# Mutating a nanobody against a thioesterase superfamily protein

The target is a thioesterase superfamily protein from Desulfovibrionaceae.

Target sequence: MPEKYLEAVVHADQAVNPLLTTLGIEVLSAGEGQAVLRLPYDRKLLQGAGVVGGGVLATLADEAMAHAVLSTLNNGRVTATVDMSVRYLSPAGAGEDLRAEAVVIRRGSRVIFTRAEIVDSQGLAVASADASFLVSAKKDKA

Starting nanobody, numbered sequentially along the chain: QVQLQESGGGLVQPGGSLRLSCAASGTDLRLHPMGWYRQAPGKERELVASIGIASSTYYAESVEGRFTISRDNVKNTLYLQMNSLKPEDTAMYYCRDLYTNSWGQGTQVTVSS

All structures and binding changes here are computed, and none is confirmed by measurement.

## Candidate 1

According to the prediction, mutating binder glycine 52 to serine and tyrosine 58 to aspartate makes binding far worse. No reliable complex emerges. Both positions lie in CDR2, where aspartate removes a ring that rests against target Ser121 and Gln122, a possible cost. The starting sequence remains the working design.

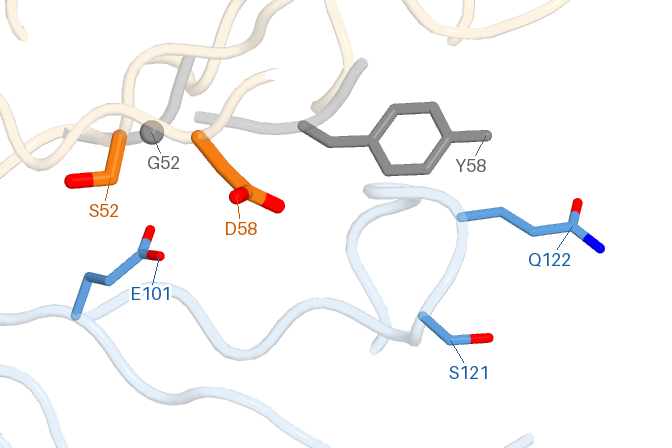
Glycine 52 to serine and tyrosine 58 to aspartate, with old side chains gray, new ones orange, and target Glu101, Ser121 and Gln122 blue. These views use one predicted model apiece and draw its polar contacts as dashes; a bond that most other predictions lack is treated as absent in the text.

## Candidate 2

If you change alanine 54 to lysine and serine 56 to arginine, predicted binding falls sharply. Both original CDR2 residues hydrogen-bond through their backbones to target Glu101. Two long, positive side chains may disturb that close approach, especially beside target Arg99, although the variant cannot be placed with confidence.

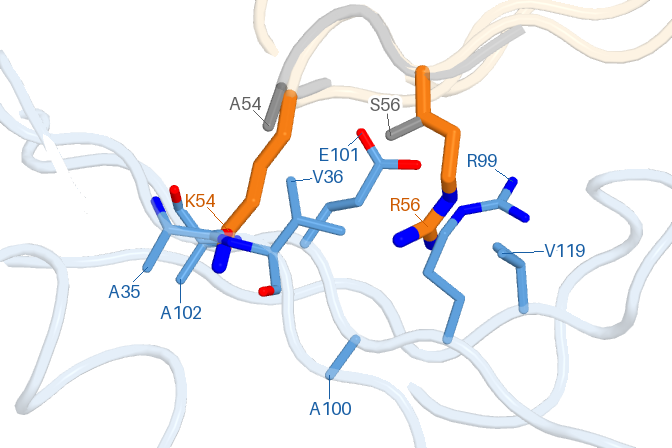
Alanine 54 to lysine and serine 56 to arginine, overlaid on the earlier pose beside target Arg99 and Glu101.

## Candidate 3

Once CDR3 carries leucine 98 to threonine and tyrosine 99 to methionine, expected affinity is about unchanged. Thr98, like leucine, only grazes the target. Met99 gives up tyrosine's hydrogen bond to target Arg87 and its packing against Leu89 and Ser128. New contact between binder Pro33 and target Val119 may compensate. Neither mutation is kept.

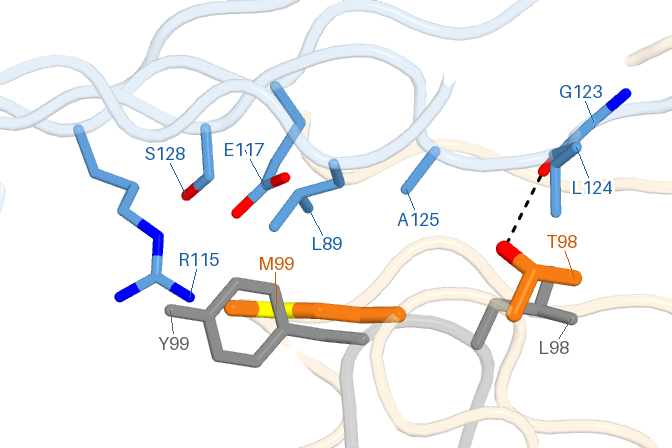
Leucine 98 to threonine and tyrosine 99 to methionine, with target Leu89, Ala125 and Ser128.

## Candidate 4

Next to the working design, a variant with alanine 54 to tyrosine and tyrosine 58 to histidine is predicted to bind far worse. Its placement is uncertain. The small alanine fits against target Gln34 and Glu101, where a ring may be too bulky, while histidine may not reproduce tyrosine's packing on target Ser121 and Gln122.

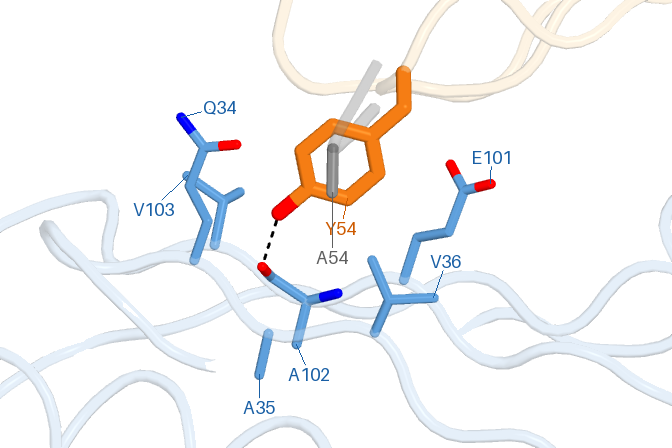
Alanine 54 to tyrosine, with target Gln34, Val36 and Glu101.

## Candidate 5

The prediction for isoleucine 53 to tryptophan with serine 56 to tyrosine is much weaker binding. Binder Ile53 nestles among target strand residues Glu101, Val103, Arg115, Ala116 and Glu117, while binder Ser56 lies against target Arg99. Two large rings could crowd this area, but there is no dependable structure to check.

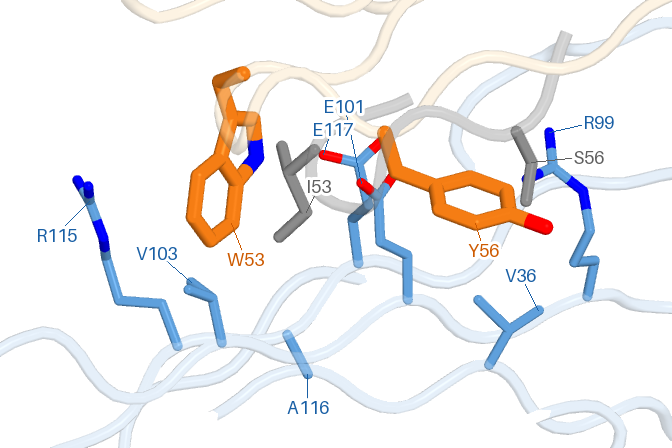
Isoleucine 53 to tryptophan and serine 56 to tyrosine, with target Arg99, Glu101 and Val103.

## Candidate 6

Change leucine 31 to glutamate and alanine 54 to methionine, and computed binding drops steeply. Leu31, in CDR1, packs against target Arg115. Glutamate might seem a natural partner for arginine, yet no convincing complex forms. Lost nonpolar packing or crowding at binder position 54 could be responsible.

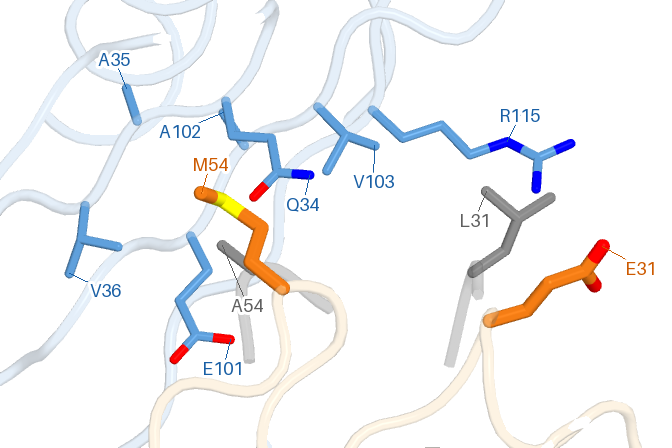
Leucine 31 to glutamate and alanine 54 to methionine, with target Gln34, Glu101 and Arg115.

## Candidate 7

With glycine 52 to arginine and serine 56 to lysine in place, predicted affinity stays about level. Arg52 gains a salt bridge to target Glu117, but Lys56 lacks serine's backbone hydrogen bond to target Glu101. The binder shifts, and its Leu47 and Ser50 lose contact with target Gln122. Gains and losses appear to cancel, and the working design stands.

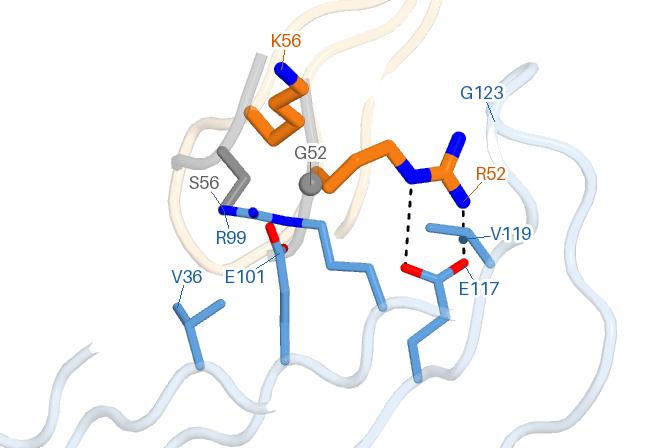
Glycine 52 to arginine and serine 56 to lysine, with target Arg99, Glu101 and Glu117.

## Candidate 8

Compared with the working design, isoleucine 53 to arginine with alanine 54 to arginine gives far worse modelled binding. Although target Glu101 and Glu117 offer opposite charges, the binder finds no clear position. Charge attraction probably cannot replace the close fit of the two nonpolar residues.

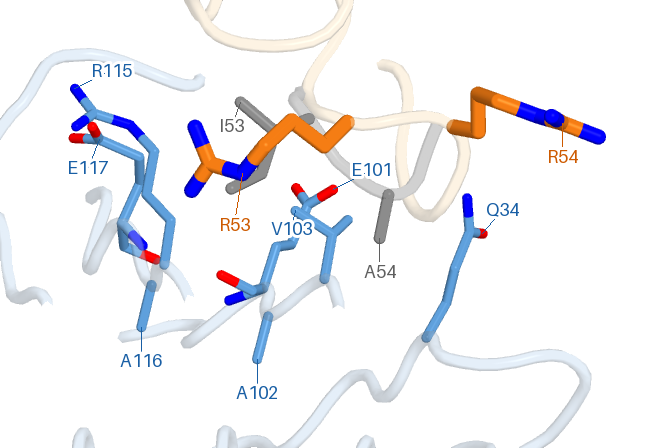
Isoleucine 53 to arginine and alanine 54 to arginine, overlaid on the earlier pose beside target Glu101 and Glu117.

## Candidate 9

According to the prediction, tyrosine 58 to arginine with asparagine 101 to tyrosine improves binding. In CDR3, Asn101 has no steady partner, whereas Tyr101 lies against target Leu124 and hydrogen-bonds to the Ala125 backbone. Binder Arg58 trades packing on target Gln122 for hydrogen bonds to the Asp120 and Ser121 backbones, despite the like charge of target Arg99 nearby. Either mutation could supply the gain, and both enter the working design.

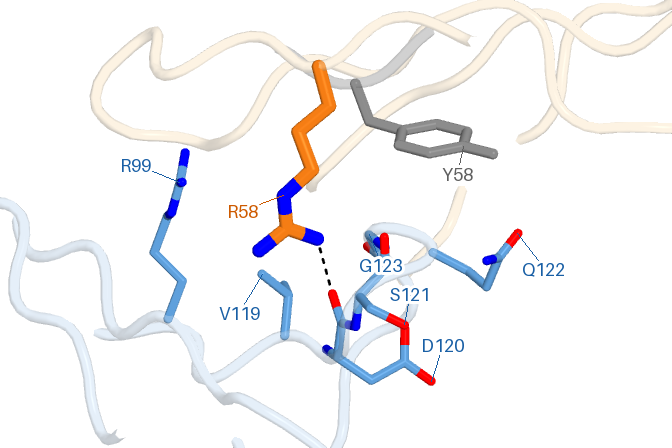
Tyrosine 58 to arginine, with target Arg99, Asp120 and Ser121.

## Candidate 10

If you mutate proline 33 to alanine and tyrosine 99 to threonine, predicted binding stays roughly put. In CDR1, Ala33 exchanges proline's packing on target Glu117 and Val119 for a backbone hydrogen bond to Glu117. Binder Thr99 also bonds to that glutamate but loses target Leu89 and Ser128. The trade seems even, and the pair is set aside.

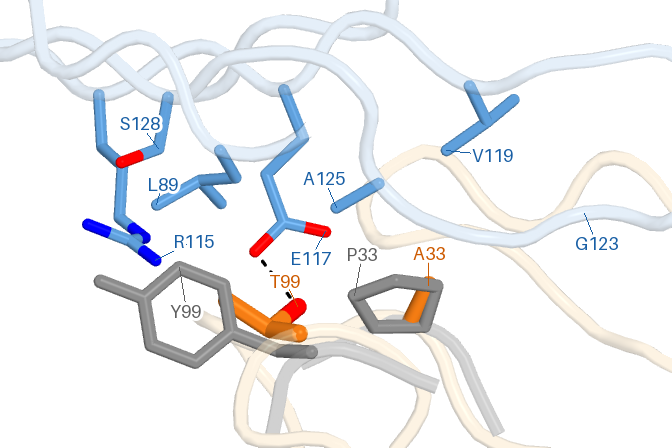
Proline 33 to alanine and tyrosine 99 to threonine, with target Leu89, Glu117 and Val119.

## Candidate 11

Once isoleucine 53 to leucine and alanine 54 to valine are in the sequence, expected affinity is lower. Both positions keep their partners, and Val54 adds target Val36. However, the binder shifts, gaining some contacts while its Leu31, Pro33 and Leu47 lose packing on target Arg115, Val119 and Gln122, respectively. Even conservative changes can apparently unsettle distant contacts.

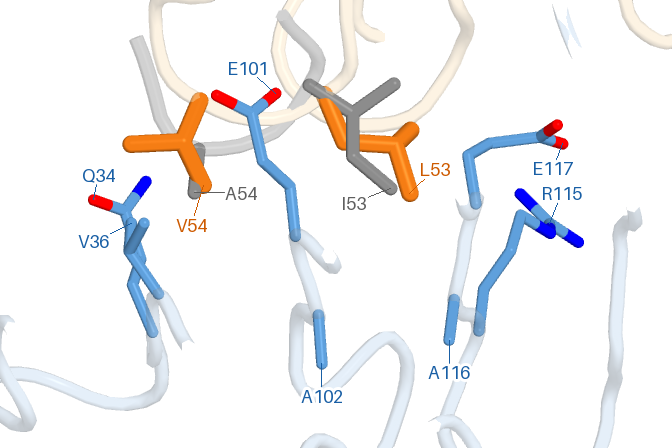
Isoleucine 53 to leucine and alanine 54 to valine, with target Val36, Glu101 and Arg115.

## Candidate 12

Next to the working design, the variant with serine 56 to valine and tyrosine 99 to threonine is predicted to bind better. Val56 gives up serine's hydrogen bonds and packs against target Val36, Arg99 and Glu101, plausibly suiting their nonpolar portions. Binder Thr99 loses target Leu89 and Ser128 but hydrogen-bonds to Glu117, and binder His32 gains a bond to target Arg115. Both mutations are kept, though neither is tested alone.

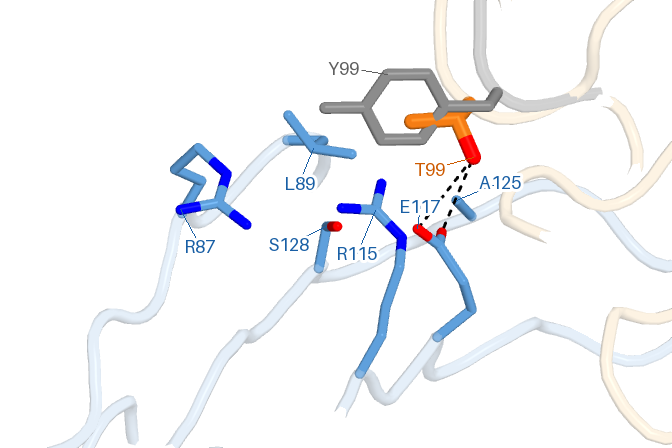
Tyrosine 99 to threonine, with target Leu89, Glu117 and Ser128.

## Candidate 13

The prediction for isoleucine 53 to threonine with valine 56 to asparagine is far poorer binding. No trustworthy complex results. Both mutations put polar groups where hydrocarbon meets the target's strands, around Val103 and Val36, probably weakening the packing of CDR2.

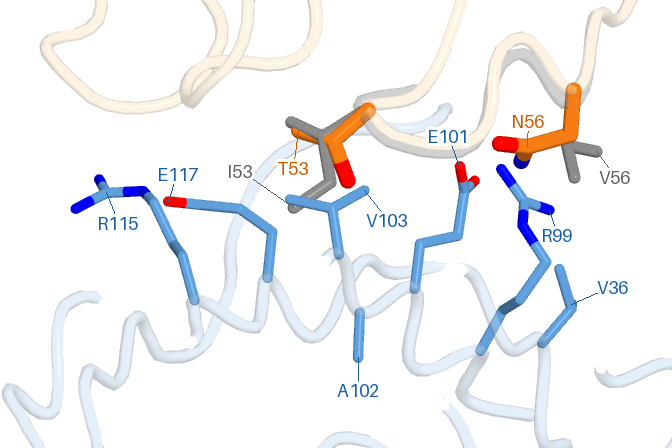
Isoleucine 53 to threonine and valine 56 to asparagine, overlaid on the earlier pose beside target Val36, Glu101 and Val103.

## Candidate 14

Mutate arginine 30 to methionine and proline 33 to tryptophan, and computed binding goes down sharply. Binder Arg30 has no lasting target contact, while Pro33 sits against target Glu117 and Val119. Crowding by tryptophan is therefore plausible, but the variant's position is too uncertain to separate the effects.

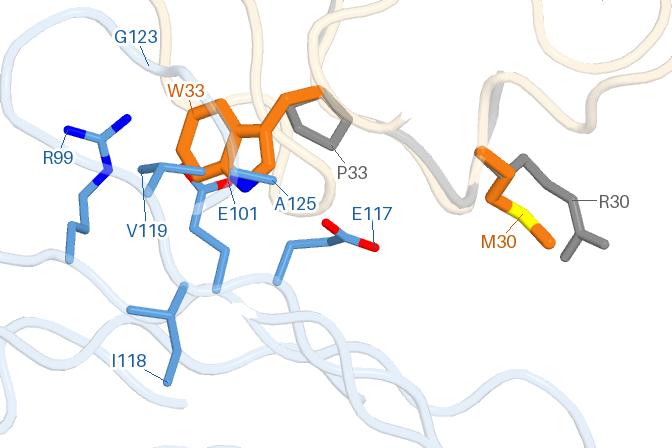
Arginine 30 to methionine and proline 33 to tryptophan, overlaid on the earlier pose beside target Glu117 and Val119.

## Candidate 15

With proline 33 to leucine and tyrosine 101 to asparagine in place, predicted affinity is much lower. Leu33 keeps target Val119 but exchanges Glu117 for Ala125. Binder Asn101 loses tyrosine's hold on target Leu124 and Ala125, and binder His32 loses its bond to target Arg115. Both CDR1 and CDR3 appear to suffer.

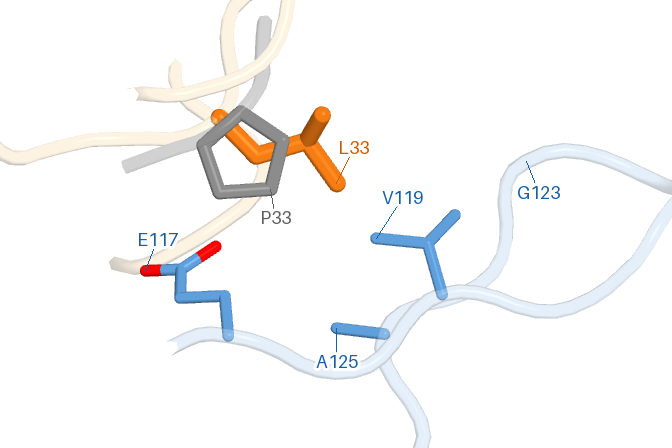
Proline 33 to leucine, with target Glu117, Val119 and Ala125.

## Candidate 16

Relative to the working design, histidine 32 to tyrosine with proline 33 to asparagine gives worse modelled binding. Tyr32 merely brushes target Arg115, where histidine makes a hydrogen bond. The polar Asn33 retains target Glu117 but loses the nonpolar Val119. Either loss could matter.

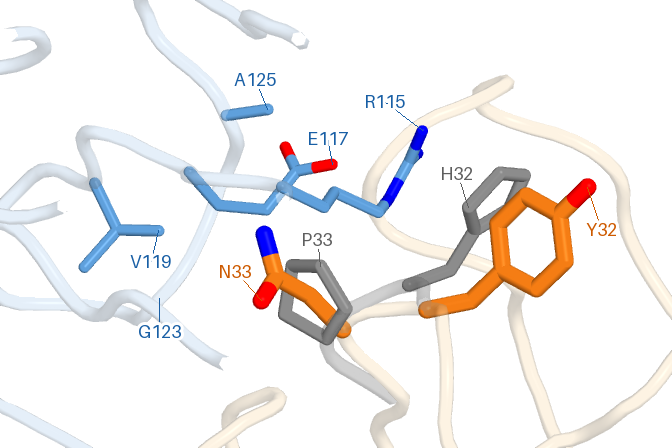
Histidine 32 to tyrosine and proline 33 to asparagine, with target Arg115, Glu117 and Val119.

## Candidate 17

According to the prediction, serine 55 to asparagine with leucine 98 to glycine strengthens binding. Asn55 makes a backbone hydrogen bond to target Glu101, which serine scarcely reaches. Gly98 sheds leucine's packing on target Gly123 and Leu124 but keeps its backbone bond to Ala125. Removing that bulk may let neighbors approach: binder Arg96 now meets target Leu124, and framework Tyr37 bonds to the backbone of target Gln122. Both mutations are carried forward.

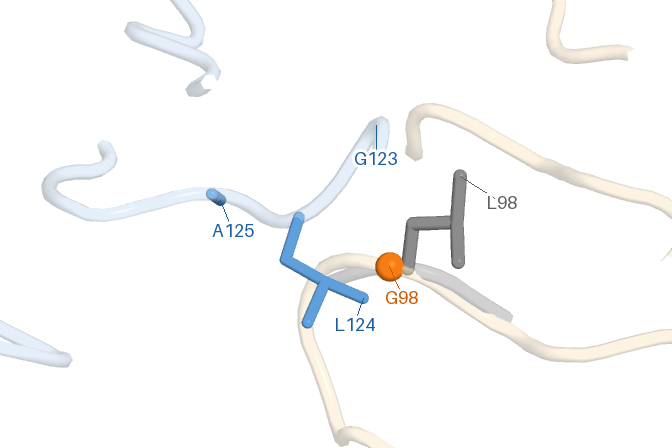
Leucine 98 to glycine, with target Gly123, Leu124 and Ala125.

## Candidate 18

If you change isoleucine 53 to valine and tyrosine 101 to tryptophan, predicted binding goes down. The shorter Val53 no longer packs against target Val103, Arg115 or Ala116. Binder Trp101 keeps target Leu124 and adds Ser90, but loses the hydrogen bond to Ala125. Binder Asn55 also loses its bond to target Glu101. The added ring surface seems insufficient compensation.

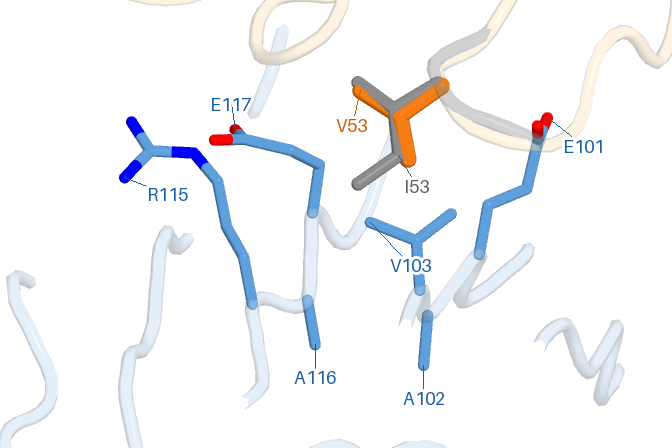
Isoleucine 53 to valine, with target Val103, Arg115 and Ala116.

## What the target favors

Candidate 17 is the best design overall, with a confidently modelled interface and far better predicted binding than the start. It carries Asn55, Val56, Arg58, Gly98, Thr99 and Tyr101.

Final sequence: QVQLQESGGGLVQPGGSLRLSCAASGTDLRLHPMGWYRQAPGKERELVASIGIANVTRYAESVEGRFTISRDNVKNTLYLQMNSLKPEDTAMYYCRDGTTYSWGQGTQVTVSS

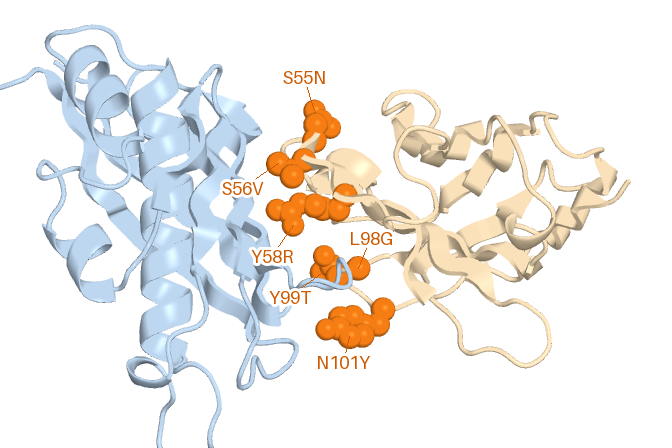
The final complex, with the target pale blue, the binder pale orange, and side chains that differ from the start as orange spheres.

The predictions favor a CDR2 whose backbone at positions 53 to 55 hydrogen-bonds to target Glu101. Its packing comes from isoleucine at 53, a small alanine at 54 and a compact, nonpolar valine at 56. Binder Arg58 is less well explained, since its hydrogen bonds do not persist in the final complex. In CDR1, Leu31 and His32 engage target Arg115, while Pro33 covers target Glu117 and Val119.

In CDR3, the favored combination is glycine at 98, a short hydrogen-bonding threonine at 99 facing target Glu117, and tyrosine at 101 against target Leu124 and Ala125.

The predictions disfavor replacing binder Ile53, enlarging Ala54, placing bulky residues at 33 or giving up Tyr101. Because every candidate pairs two mutations, these preferences for single positions remain inferences.